Reading a nanobody's grip on a bacterial DNA-binding protein, one swap at a time

Let's start with a tryptophan. It sits at the end of a short helix on our target, broad, flat and greasy, and just past it the chain runs into a loop carrying a proline, an asparagine and an aspartate. So within a few residues, a binder meets an aromatic surface, a polar amide and a negative charge. The question for this talk is what a binder should place against each.

The target is a putative LytTR family DNA-binding protein from Flavihumibacter petaseus, possibly one domain of it. The binder is a nanobody, a single antibody domain that reaches out with three loops, CDR1, CDR2 and CDR3. Every structure here is a computer prediction, and every verdict on binding is computed from those structures, not measured at the bench.

Here is the target sequence: MENETIMQIDQIWVRKRGSLIPVPVMAIQYISVVNQHCMIHAGEFTLQVRYNLGTLQEWLPNDVFFRVHRKYVVNAKFVTTLRRNSVNIGEMQFPLSRANRRRLFEVLSQNRIGRRRRKASKPGLGA
And here is the nanobody we start from: DVQLVESGGGLVQPGGSLRLSCAASESIAGWNTVAWYRQGPGEQRELVAVILKSGKTEYADSVKGRFTISRDNAKNMVYLLMSNLRPEDTAVYYCNRRFSGPWGQGTQVTVSS

Predicted complex (target, then binder):
Amino acid sequence: MENETIMQIDQIWVRKRGSLIPVPVMAIQYISVVNQHCMIHAGEFTLQVRYNLGTLQEWLPNDVFFRVHRKYVVNAKFVTTLRRNSVNIGEMQFPLSRANRRRLFEVLSQNRIGRRRRKASKPGLGA
Amino acid sequence: DVQLVESGGGLVQPGGSLRLSCAASESIAGWNTVAWYRQGPGEQRELVAVILKSGKTEYADSVKGRFTISRDNAKNMVYLLMSNLRPEDTAVYYCNRRFSGPWGQGTQVTVSS
């Protein structure tokens, strides 16, 4: 780690083989509820935790992590496709309410082609 | 673009106290998390304290029992009360809405006899 500048922002500590292991929050792709268990999905790892989804959500930045469904929270940085009533992280598809779609669209559109035109009076988006 | 402006740092003797302030340019009432970080000379920035929208807090082990984070949503202010300060607490202190944009200038705390 001597040649890396890493800003430690936040970690979730999970128990594995009797040890506490940090999982950086930015590695979390989504969180799901499956059979009444709360599951953190971070790359190829799926980690069960003893917190309910609402409790975990309190610790996560709500401009990055979006509650898209009663059973799902997604990390906007991993979204690959935004559809009318759903959102994808790679092959995984999640149902999406209208209110959450609008919020998620605003975050994703900050990097959309043509977004910078608001600085130069963007057609069709202003009143 | 949200801005958070840190203040209240200074030079203090070991065992002393300081209260840092962080003024937000927008309402923080809806923010799930607000945090204080610090960065010492030649070191990585580290998390010091977090306060949730609910008022729940968490602290780095090195400051537990000595530092207190609070938020005043009505004034759009976040505070860090630091007591029993040690030389190893010397750092630039920053507030941030975790995973939010650019960092501010921070406020320097120097603990020295």

Numbering simply counts along each chain as shown. The tryptophan is the target's Trp59, and the loop after it holds Pro61, Asn62 and Asp63. In the starting model, CDR1 lies over Trp59 and Asn62, CDR2 covers Trp59 and its neighbor Glu58, and CDR3 reaches Asp63, Ile9 and Met26. Each mutant is built on the current lead, which for now is the starting nanobody.

We begin with two swaps together, p.Asn32Lys in CDR1 and p.Phe99Tyr in CDR3. The binder's Asn32 is busy: its side chain hydrogen-bonds to the target's backbone at Gln57 and Leu60 and to Asn62, while its own backbone also bonds to Asn62. Phe99 rests against the target's Met26. After p.Asn32Lys and p.Phe99Tyr, the predicted affinity for the target is far lower. The model no longer finds a docked arrangement it can trust, so there are no new contacts to read. A long, charged lysine probably can't stand in for a compact amide, but the two swaps aren't separated. The lead stays.

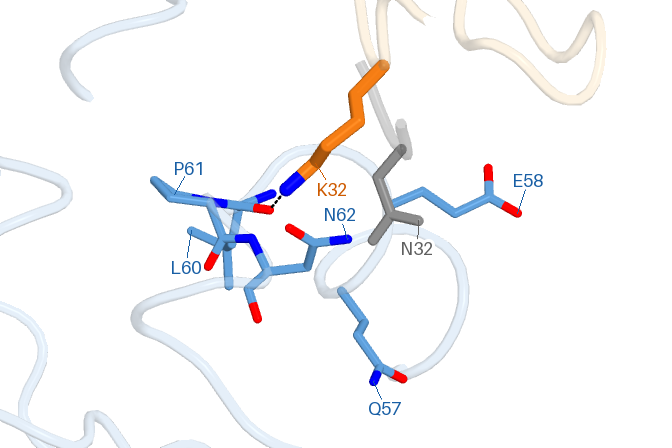
Close-up of p.Asn32Lys, with the old side chain in gray, the new one in orange and the target's residues, including Gln57, Leu60 and Asn62, in blue. In every panel, a dashed line is a polar contact in that particular model; the text counts only contacts that most of the models share.

The next mutant pairs p.Asn32Asp with p.Arg98Tyr. We know Asn32's bonds; Arg98, in CDR3, has a side chain that hydrogen-bonds to the target's backbone at Ile9. What is modeled in this case is p.Asn32Asp plus p.Arg98Tyr, and it appears to impair binding to the target severely, as far as the prediction goes. No reliable placement comes out. Aspartate is close to asparagine in size but brings a negative charge, and tyrosine gives up arginine's positive one; either could plausibly hurt. The current lead is unchanged.

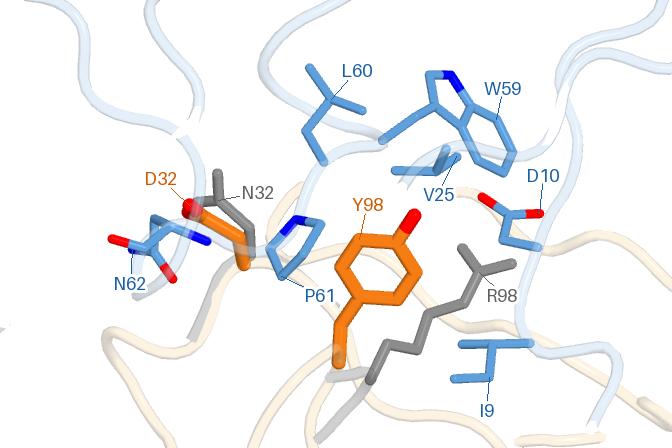
Close-up of p.Arg98Tyr and p.Asn32Asp laid onto the earlier design's pose, with the target's Ile9, Trp59, Leu60 and Asn62 among the residues drawn.

Now two neighbors in CDR1: p.Trp31Gln and p.Asn32Leu. The binder's Trp31 only grazes the target's Asn62, while Asn32 holds the bonds we've described. Versus the running best, the double mutant p.Trp31Gln, p.Asn32Leu is predicted to bind far worse. Once more the model loses its footing, and no contacts can be assigned. Leucine is similar in bulk to asparagine but can't hydrogen-bond through its side chain, which is a likely part of the trouble, though the tryptophan swap can't be excluded. We keep the lead we had.

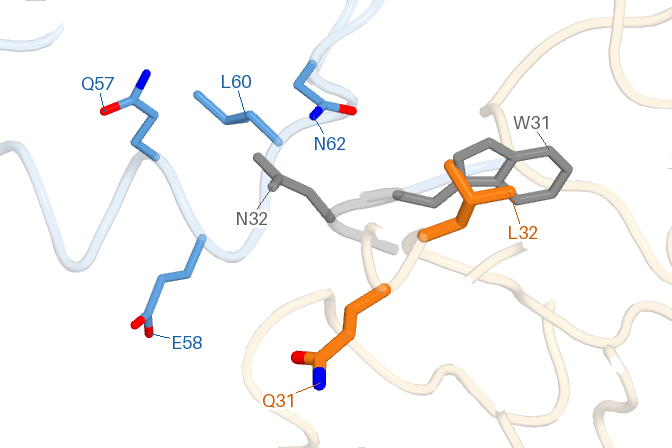
Close-up of p.Asn32Leu and p.Trp31Gln laid onto the earlier design's pose, with the target's Gln57, Glu58, Leu60 and Asn62 drawn.

Over to CDR3, with p.Arg98Ile and p.Ser100Asn. Arg98 bonds to the target's backbone at Ile9, and Ser100 hydrogen-bonds to the target's Asp63. p.Arg98Ile with p.Ser100Asn: a much worse binder, by prediction. The docked position is too uncertain to interpret. Isoleucine has neither the charge nor the hydrogen-bonding side chain of arginine, so that loss may matter, but this pair doesn't tell us which swap is responsible. The starting nanobody remains the lead.

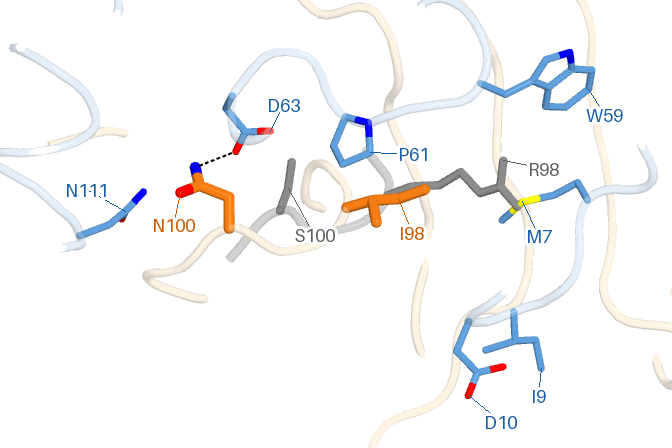
Close-up of p.Arg98Ile and p.Ser100Asn, with the target's Ile9, Pro61 and Asp63 among the residues drawn.

Next comes a single swap, and that makes it easier to read: p.Asn32Gly. It removes the side chain that reaches the target's backbone at Gln57 and Leu60, and Asn62 as well. Here is the call for p.Asn32Gly: predicted binding is down, and by a lot. The complex has no dependable pose. Glycine has no side chain to make those bonds, which is probably the reason, and this time no second swap muddies the picture. The lead holds.

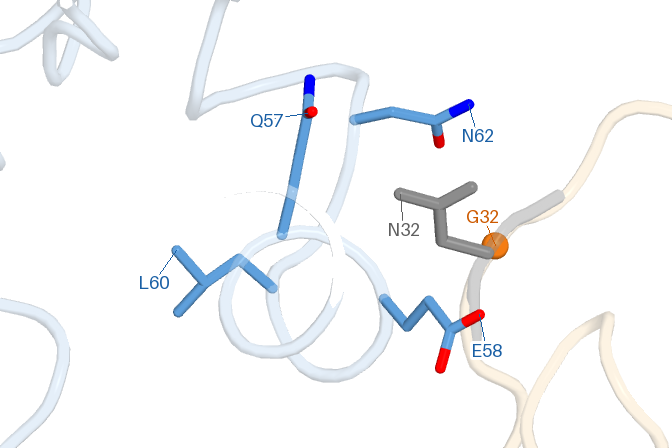
Close-up of p.Asn32Gly laid onto the earlier design's pose, with the target's Gln57, Glu58, Leu60 and Asn62 drawn.

One position along in CDR1, we try p.Thr33Ile. The binder's Thr33 lies against the target's Trp59 and touches little else. After p.Thr33Ile, the predicted affinity for the target is much higher. The isoleucine now covers both Trp59 and Pro61, and the nanobody shifts on the surface. With that shift, Tyr37, a framework residue of the binder, gains a hydrogen bond to the target's Asp10. A larger, greasier side chain suits a tryptophan and a proline, so that is the likely driver. This mutant becomes the current lead.

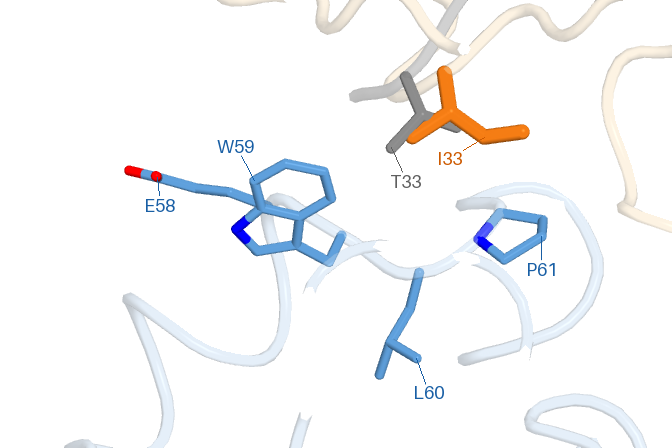
Close-up of p.Thr33Ile, with the target's Glu58, Trp59, Leu60 and Pro61 drawn.

On the new lead, we take p.Leu52Tyr in CDR2 with p.Arg98Asn in CDR3. Leu52 sits on the target's Trp59. In the shifted pose, Arg98 has a new job: it forms a salt bridge with the target's Asp63 and lies against Pro61 and Val64. What is modeled in this case is p.Leu52Tyr plus p.Arg98Asn, and it appears to impair binding to the target strongly, in computed terms. The model can't place the pair convincingly. Asparagine carries no charge to answer Asp63, a reasonable suspect, but the bulkier tyrosine may contribute too. The lead carries on as it was.

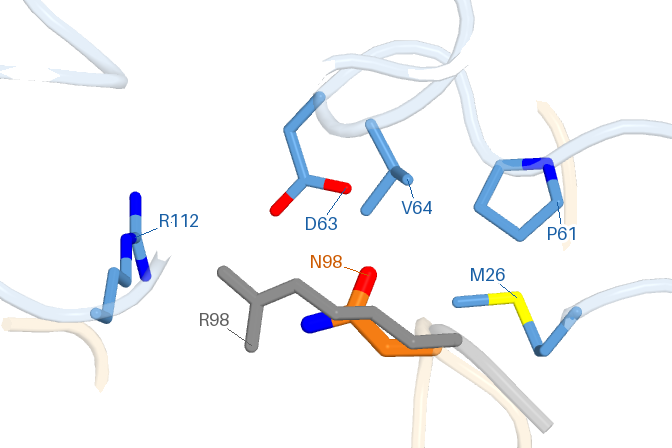
Close-up of p.Arg98Asn laid onto the earlier design's pose, with the target's Met26, Pro61, Asp63 and Val64 among the residues drawn.

Here is p.Arg98Ile alone, on the current lead, where Arg98 makes that salt bridge to the target's Asp63. Versus the running best, p.Arg98Ile is predicted to bind far worse. No trustworthy pose survives. Isoleucine can still offer grease to Pro61 and Val64, but it can't pair with a negative charge, so the missing charge is the probable cause. The isoleucine is not kept.

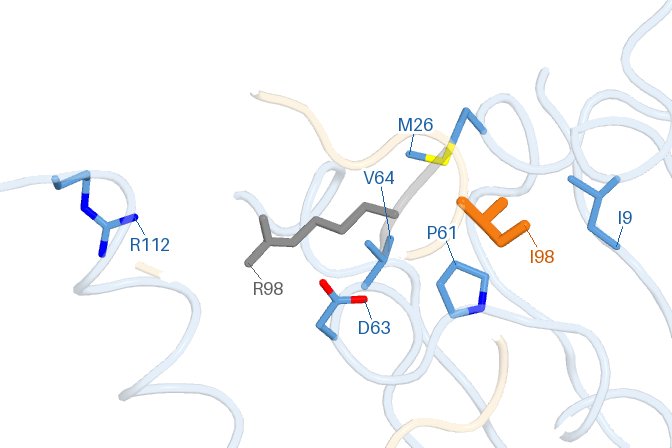
Close-up of p.Arg98Ile, with the target's Ile9, Pro61, Asp63 and Val64 among the residues drawn.

Back to CDR1 with p.Asn32Ser. In the current lead, Asn32's side chain still bonds to the target's backbone at Gln57 and Leu60, and its own backbone still bonds to Asn62. p.Asn32Ser: a far worse binder, the prediction says. Again the model offers no firm placement. Serine is polar, but it is shorter than asparagine and has no amide, so it probably can't cover the same bonds. Asn32 stays in the lead.

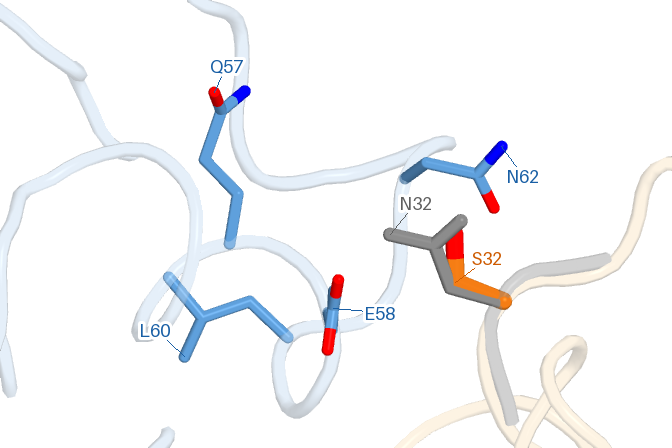
Close-up of p.Asn32Ser laid onto the earlier design's pose, with the target's Gln57, Glu58, Leu60 and Asn62 drawn.

Two CDR3 swaps follow: p.Arg97Lys and p.Phe99Leu. Arg97 has a salt bridge with the target's Asp63 and a hydrogen bond to Asn62. Phe99 nestles among the target's Asp10, Val25 and Pro61. Here is the call for p.Arg97Lys with p.Phe99Leu: predicted binding is down sharply. This time there is a pose to inspect. Lys97 keeps the salt bridge but loses the bond to Asn62, and Leu99 touches only Pro61. Leucine's smaller, non-aromatic side chain may simply cover less, though the lysine could share the blame. The lead is untouched.

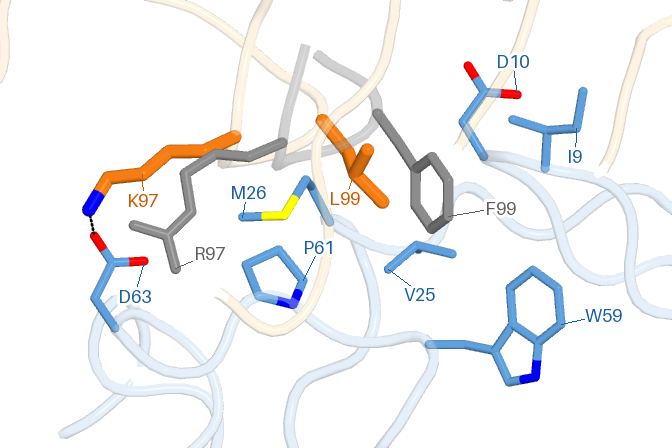
Close-up of p.Phe99Leu and p.Arg97Lys, with the target's Asp10, Val25, Pro61 and Asp63 among the residues drawn.

Now p.Glu58Pro, in CDR2. Careful here, because both chains have a Glu58; this one is the binder's, and it lies against the target's Ile9 and Trp59. After p.Glu58Pro, the predicted affinity for the target is about the same. Proline rests on the same two residues, while the pose moves and contacts from Tyr37 to Asp10 and from Lys56 to Trp59 drop away. Evidently the glutamate's charge isn't essential here, at least in the model. With no clear gain, the proline isn't carried forward.

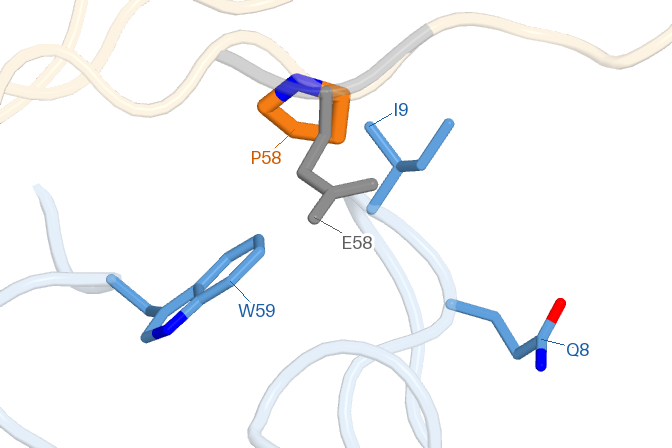
Close-up of p.Glu58Pro, with the target's Gln8, Ile9 and Trp59 drawn.

We return to position 33 with p.Ile33Asn. The lead's isoleucine covers the target's Trp59 and Pro61. What is modeled in this case is p.Ile33Asn, and it appears to impair binding to the target greatly, again by prediction. The docking becomes too doubtful to list contacts. A polar amide is a poor match for a greasy tryptophan and proline, which likely explains it. Isoleucine stays.

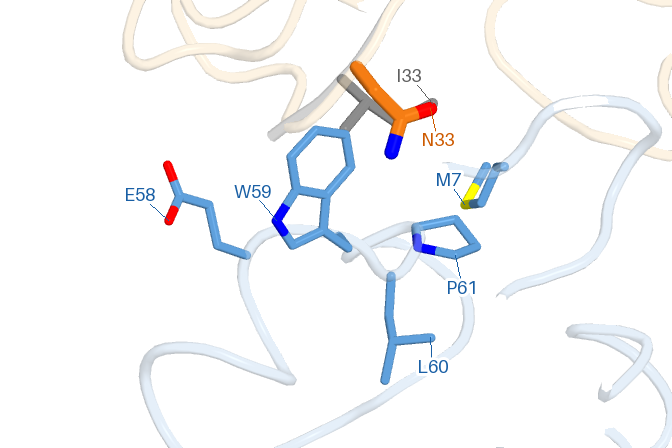
Close-up of p.Ile33Asn, with the target's Trp59, Leu60 and Pro61 among the residues drawn.

The next mutant combines p.Ile33Phe with p.Phe99Glu. Ile33 covers Trp59 and Pro61, and Phe99 sits among Asp10, Val25 and Pro61, all on the target. Versus the running best, p.Ile33Phe with p.Phe99Glu is predicted to bind far worse. Phe33 actually touches more of the target, adding Ile9 and Leu60. Glu99, though, loses Val25 and Pro61 and puts a negative charge close to the target's Asp10. That repulsion is a plausible culprit, but phenylalanine at 33 isn't tested alone. The lead stands.

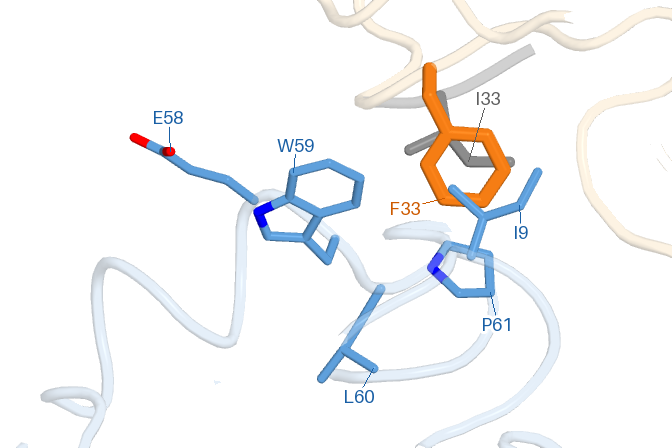
Close-up of p.Ile33Phe, with the target's Ile9, Trp59, Leu60 and Pro61 among the residues drawn.

Two CDR2 swaps now, p.Leu52Ala and p.Glu58Tyr. The binder's Leu52 sits on the target's Trp59, and its Glu58 lies against Ile9 and Trp59. p.Leu52Ala with p.Glu58Tyr: a better binder, according to the model, and plainly so. Ala52 still meets Trp59, and Tyr58 still meets Ile9 and Trp59. What's new is nearby: the binder's Ser54 hydrogen-bonds to the target's Glu58, and its Lys56 forms a salt bridge with that same residue. Removing the binder's own negative charge may help Lys56 pair with the target, but we can't divide the credit between the swaps. Both go forward in the new current lead.

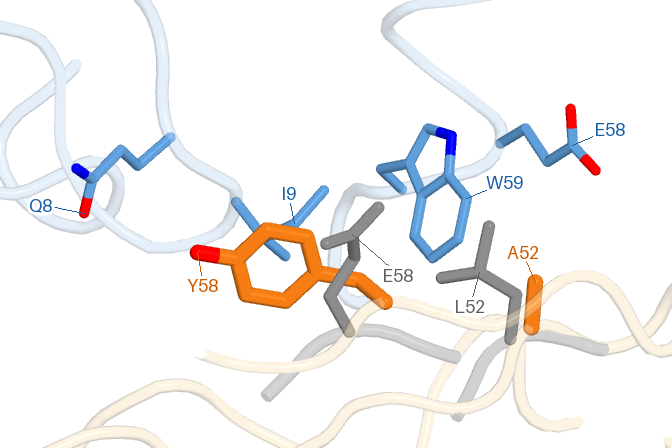
Close-up of p.Glu58Tyr and p.Leu52Ala, with the target's Gln8, Ile9, Glu58 and Trp59 drawn.

Here is Phe99 on its own, with p.Phe99Ser. In this lead, the phenylalanine reaches the target's Ile9, Asp10, Val25 and Pro61. Here is the call for p.Phe99Ser: predicted binding is down, heavily. Serine just brushes Asp10 and Met26. Other contacts go too, including Tyr37's hydrogen bond to Asp10 and Tyr58's contact with Trp59. A small polar side chain probably can't fill the space of an aromatic ring. Phenylalanine is retained.

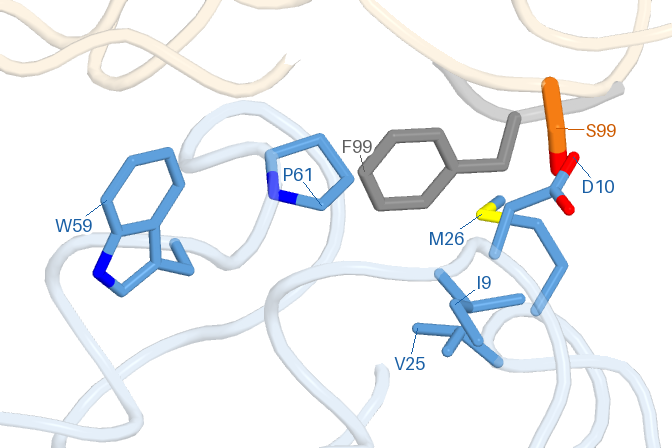
Close-up of p.Phe99Ser, with the target's Ile9, Asp10, Val25 and Pro61 among the residues drawn.

At the edge of CDR2, we make p.Thr57Val. The binder's Thr57 has only a passing contact with the target's Trp59. After p.Thr57Val, the predicted affinity for the target is about the same. Valine has the same glancing touch, and although Tyr58 loses its contact with Trp59, the forecast hardly moves. The two side chains are similar in size and neither is much involved, so that seems reasonable. The lead keeps its threonine.

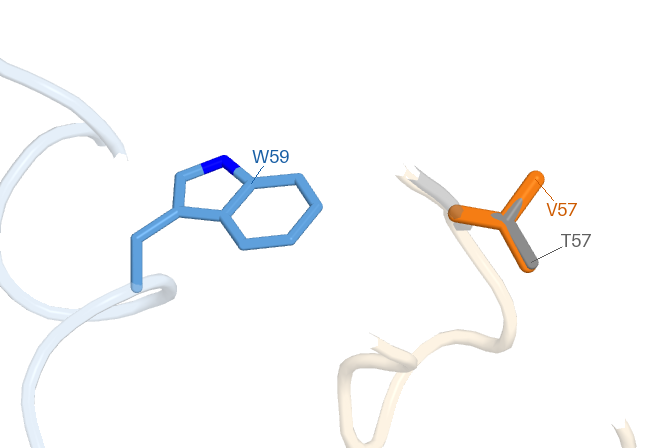
Close-up of p.Thr57Val, the old binder laid onto the new pose, with the target's Trp59 drawn.

In CDR1, we look at p.Gly30Ser. Gly30 reaches the target's Asn62 through a backbone hydrogen bond. What is modeled in this case is p.Gly30Ser, and it appears to leave binding to the target essentially unaffected, on the computed evidence. The serine's backbone makes the same bond, which fits a position whose side chain does little. Glycine stays in the lead.

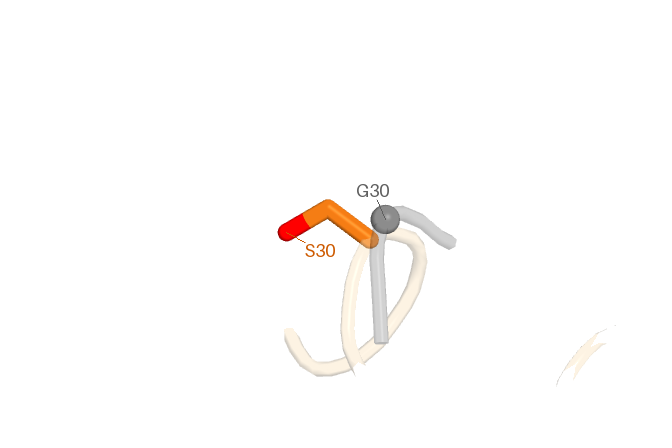
Close-up of p.Gly30Ser, where no target residue is close enough to be drawn.

Then p.Asn32Phe and p.Ile33Arg, side by side. Asn32 bonds to the target's backbone at Gln57 and Leu60, and Ile33 covers Trp59 and Pro61. Versus the running best, p.Asn32Phe with p.Ile33Arg is predicted to bind far worse. The model has no credible way to seat it. Phenylalanine can't replace the amide's hydrogen bonds, and arginine puts a charge where a greasy side chain was; either may be enough, but they come as a pair. The lead doesn't change.

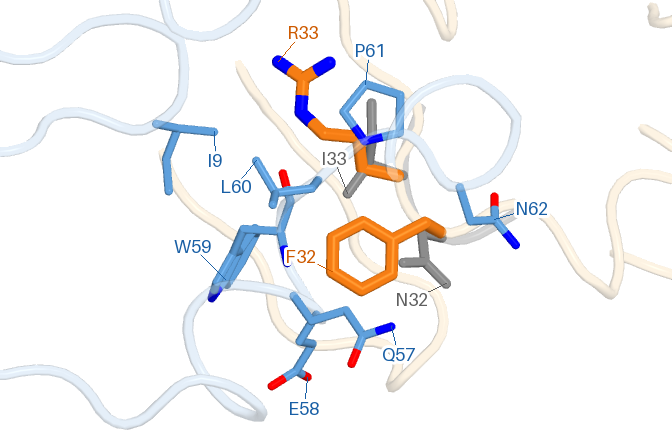
Close-up of p.Asn32Phe and p.Ile33Arg laid onto the earlier design's pose, with the target's Gln57, Trp59, Leu60, Pro61 and Asn62 among the residues drawn.

So the best design overall is the lead carrying p.Thr33Ile, p.Leu52Ala and p.Glu58Tyr, predicted to bind far better than the starting nanobody.

Here is its full sequence: DVQLVESGGGLVQPGGSLRLSCAASESIAGWNIVAWYRQGPGEQRELVAVIAKSGKTYYADSVKGRFTISRDNAKNMVYLLMSNLRPEDTAVYYCNRRFSGPWGQGTQVTVSS

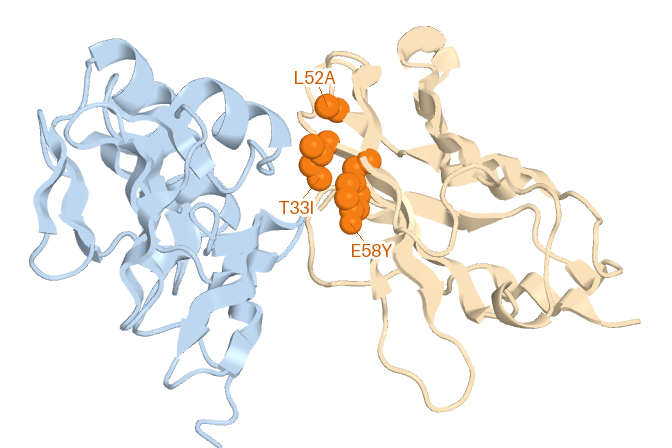
The whole final complex, with the target in pale blue, the binder in pale orange and the side chains that differ from the start as orange spheres.

What does this target want from a binder? The predictions favor an asparagine at binder position 32, where its amide bonds to the target's backbone at Gln57 and Leu60. Glycine and serine each fail there alone, and the lysine, aspartate, leucine and phenylalanine versions all fare badly alongside other swaps. Next door, position 33 wants grease against Trp59 and Pro61: isoleucine outdoes threonine, and asparagine does poorly. Phenylalanine there remains an open question.

In CDR3, the predictions favor arginine at 98, facing Asp63, and the isolated isoleucine swap supports that. Arg97 also pairs with Asp63, but lysine is tried there only in company, so its need for arginine is less certain. Position 99 wants a large aromatic: serine fails alone, and leucine and glutamate do badly in pairs. Tyrosine there is never tested alone, so it isn't ruled out.

CDR2 is more forgiving. Alanine at 52 and tyrosine at 58 work as a pair, with Ser54 and Lys56 engaging the target's Glu58, while proline at 58 is roughly neutral. Positions 30 and 57 tolerate the small changes tried. What to avoid, then, is trimming or replacing Asn32, putting a polar amide against Trp59, removing the positive charge at 98, or shrinking Phe99. All of this is what the models favor; whether any of these nanobodies really binds is still unknown.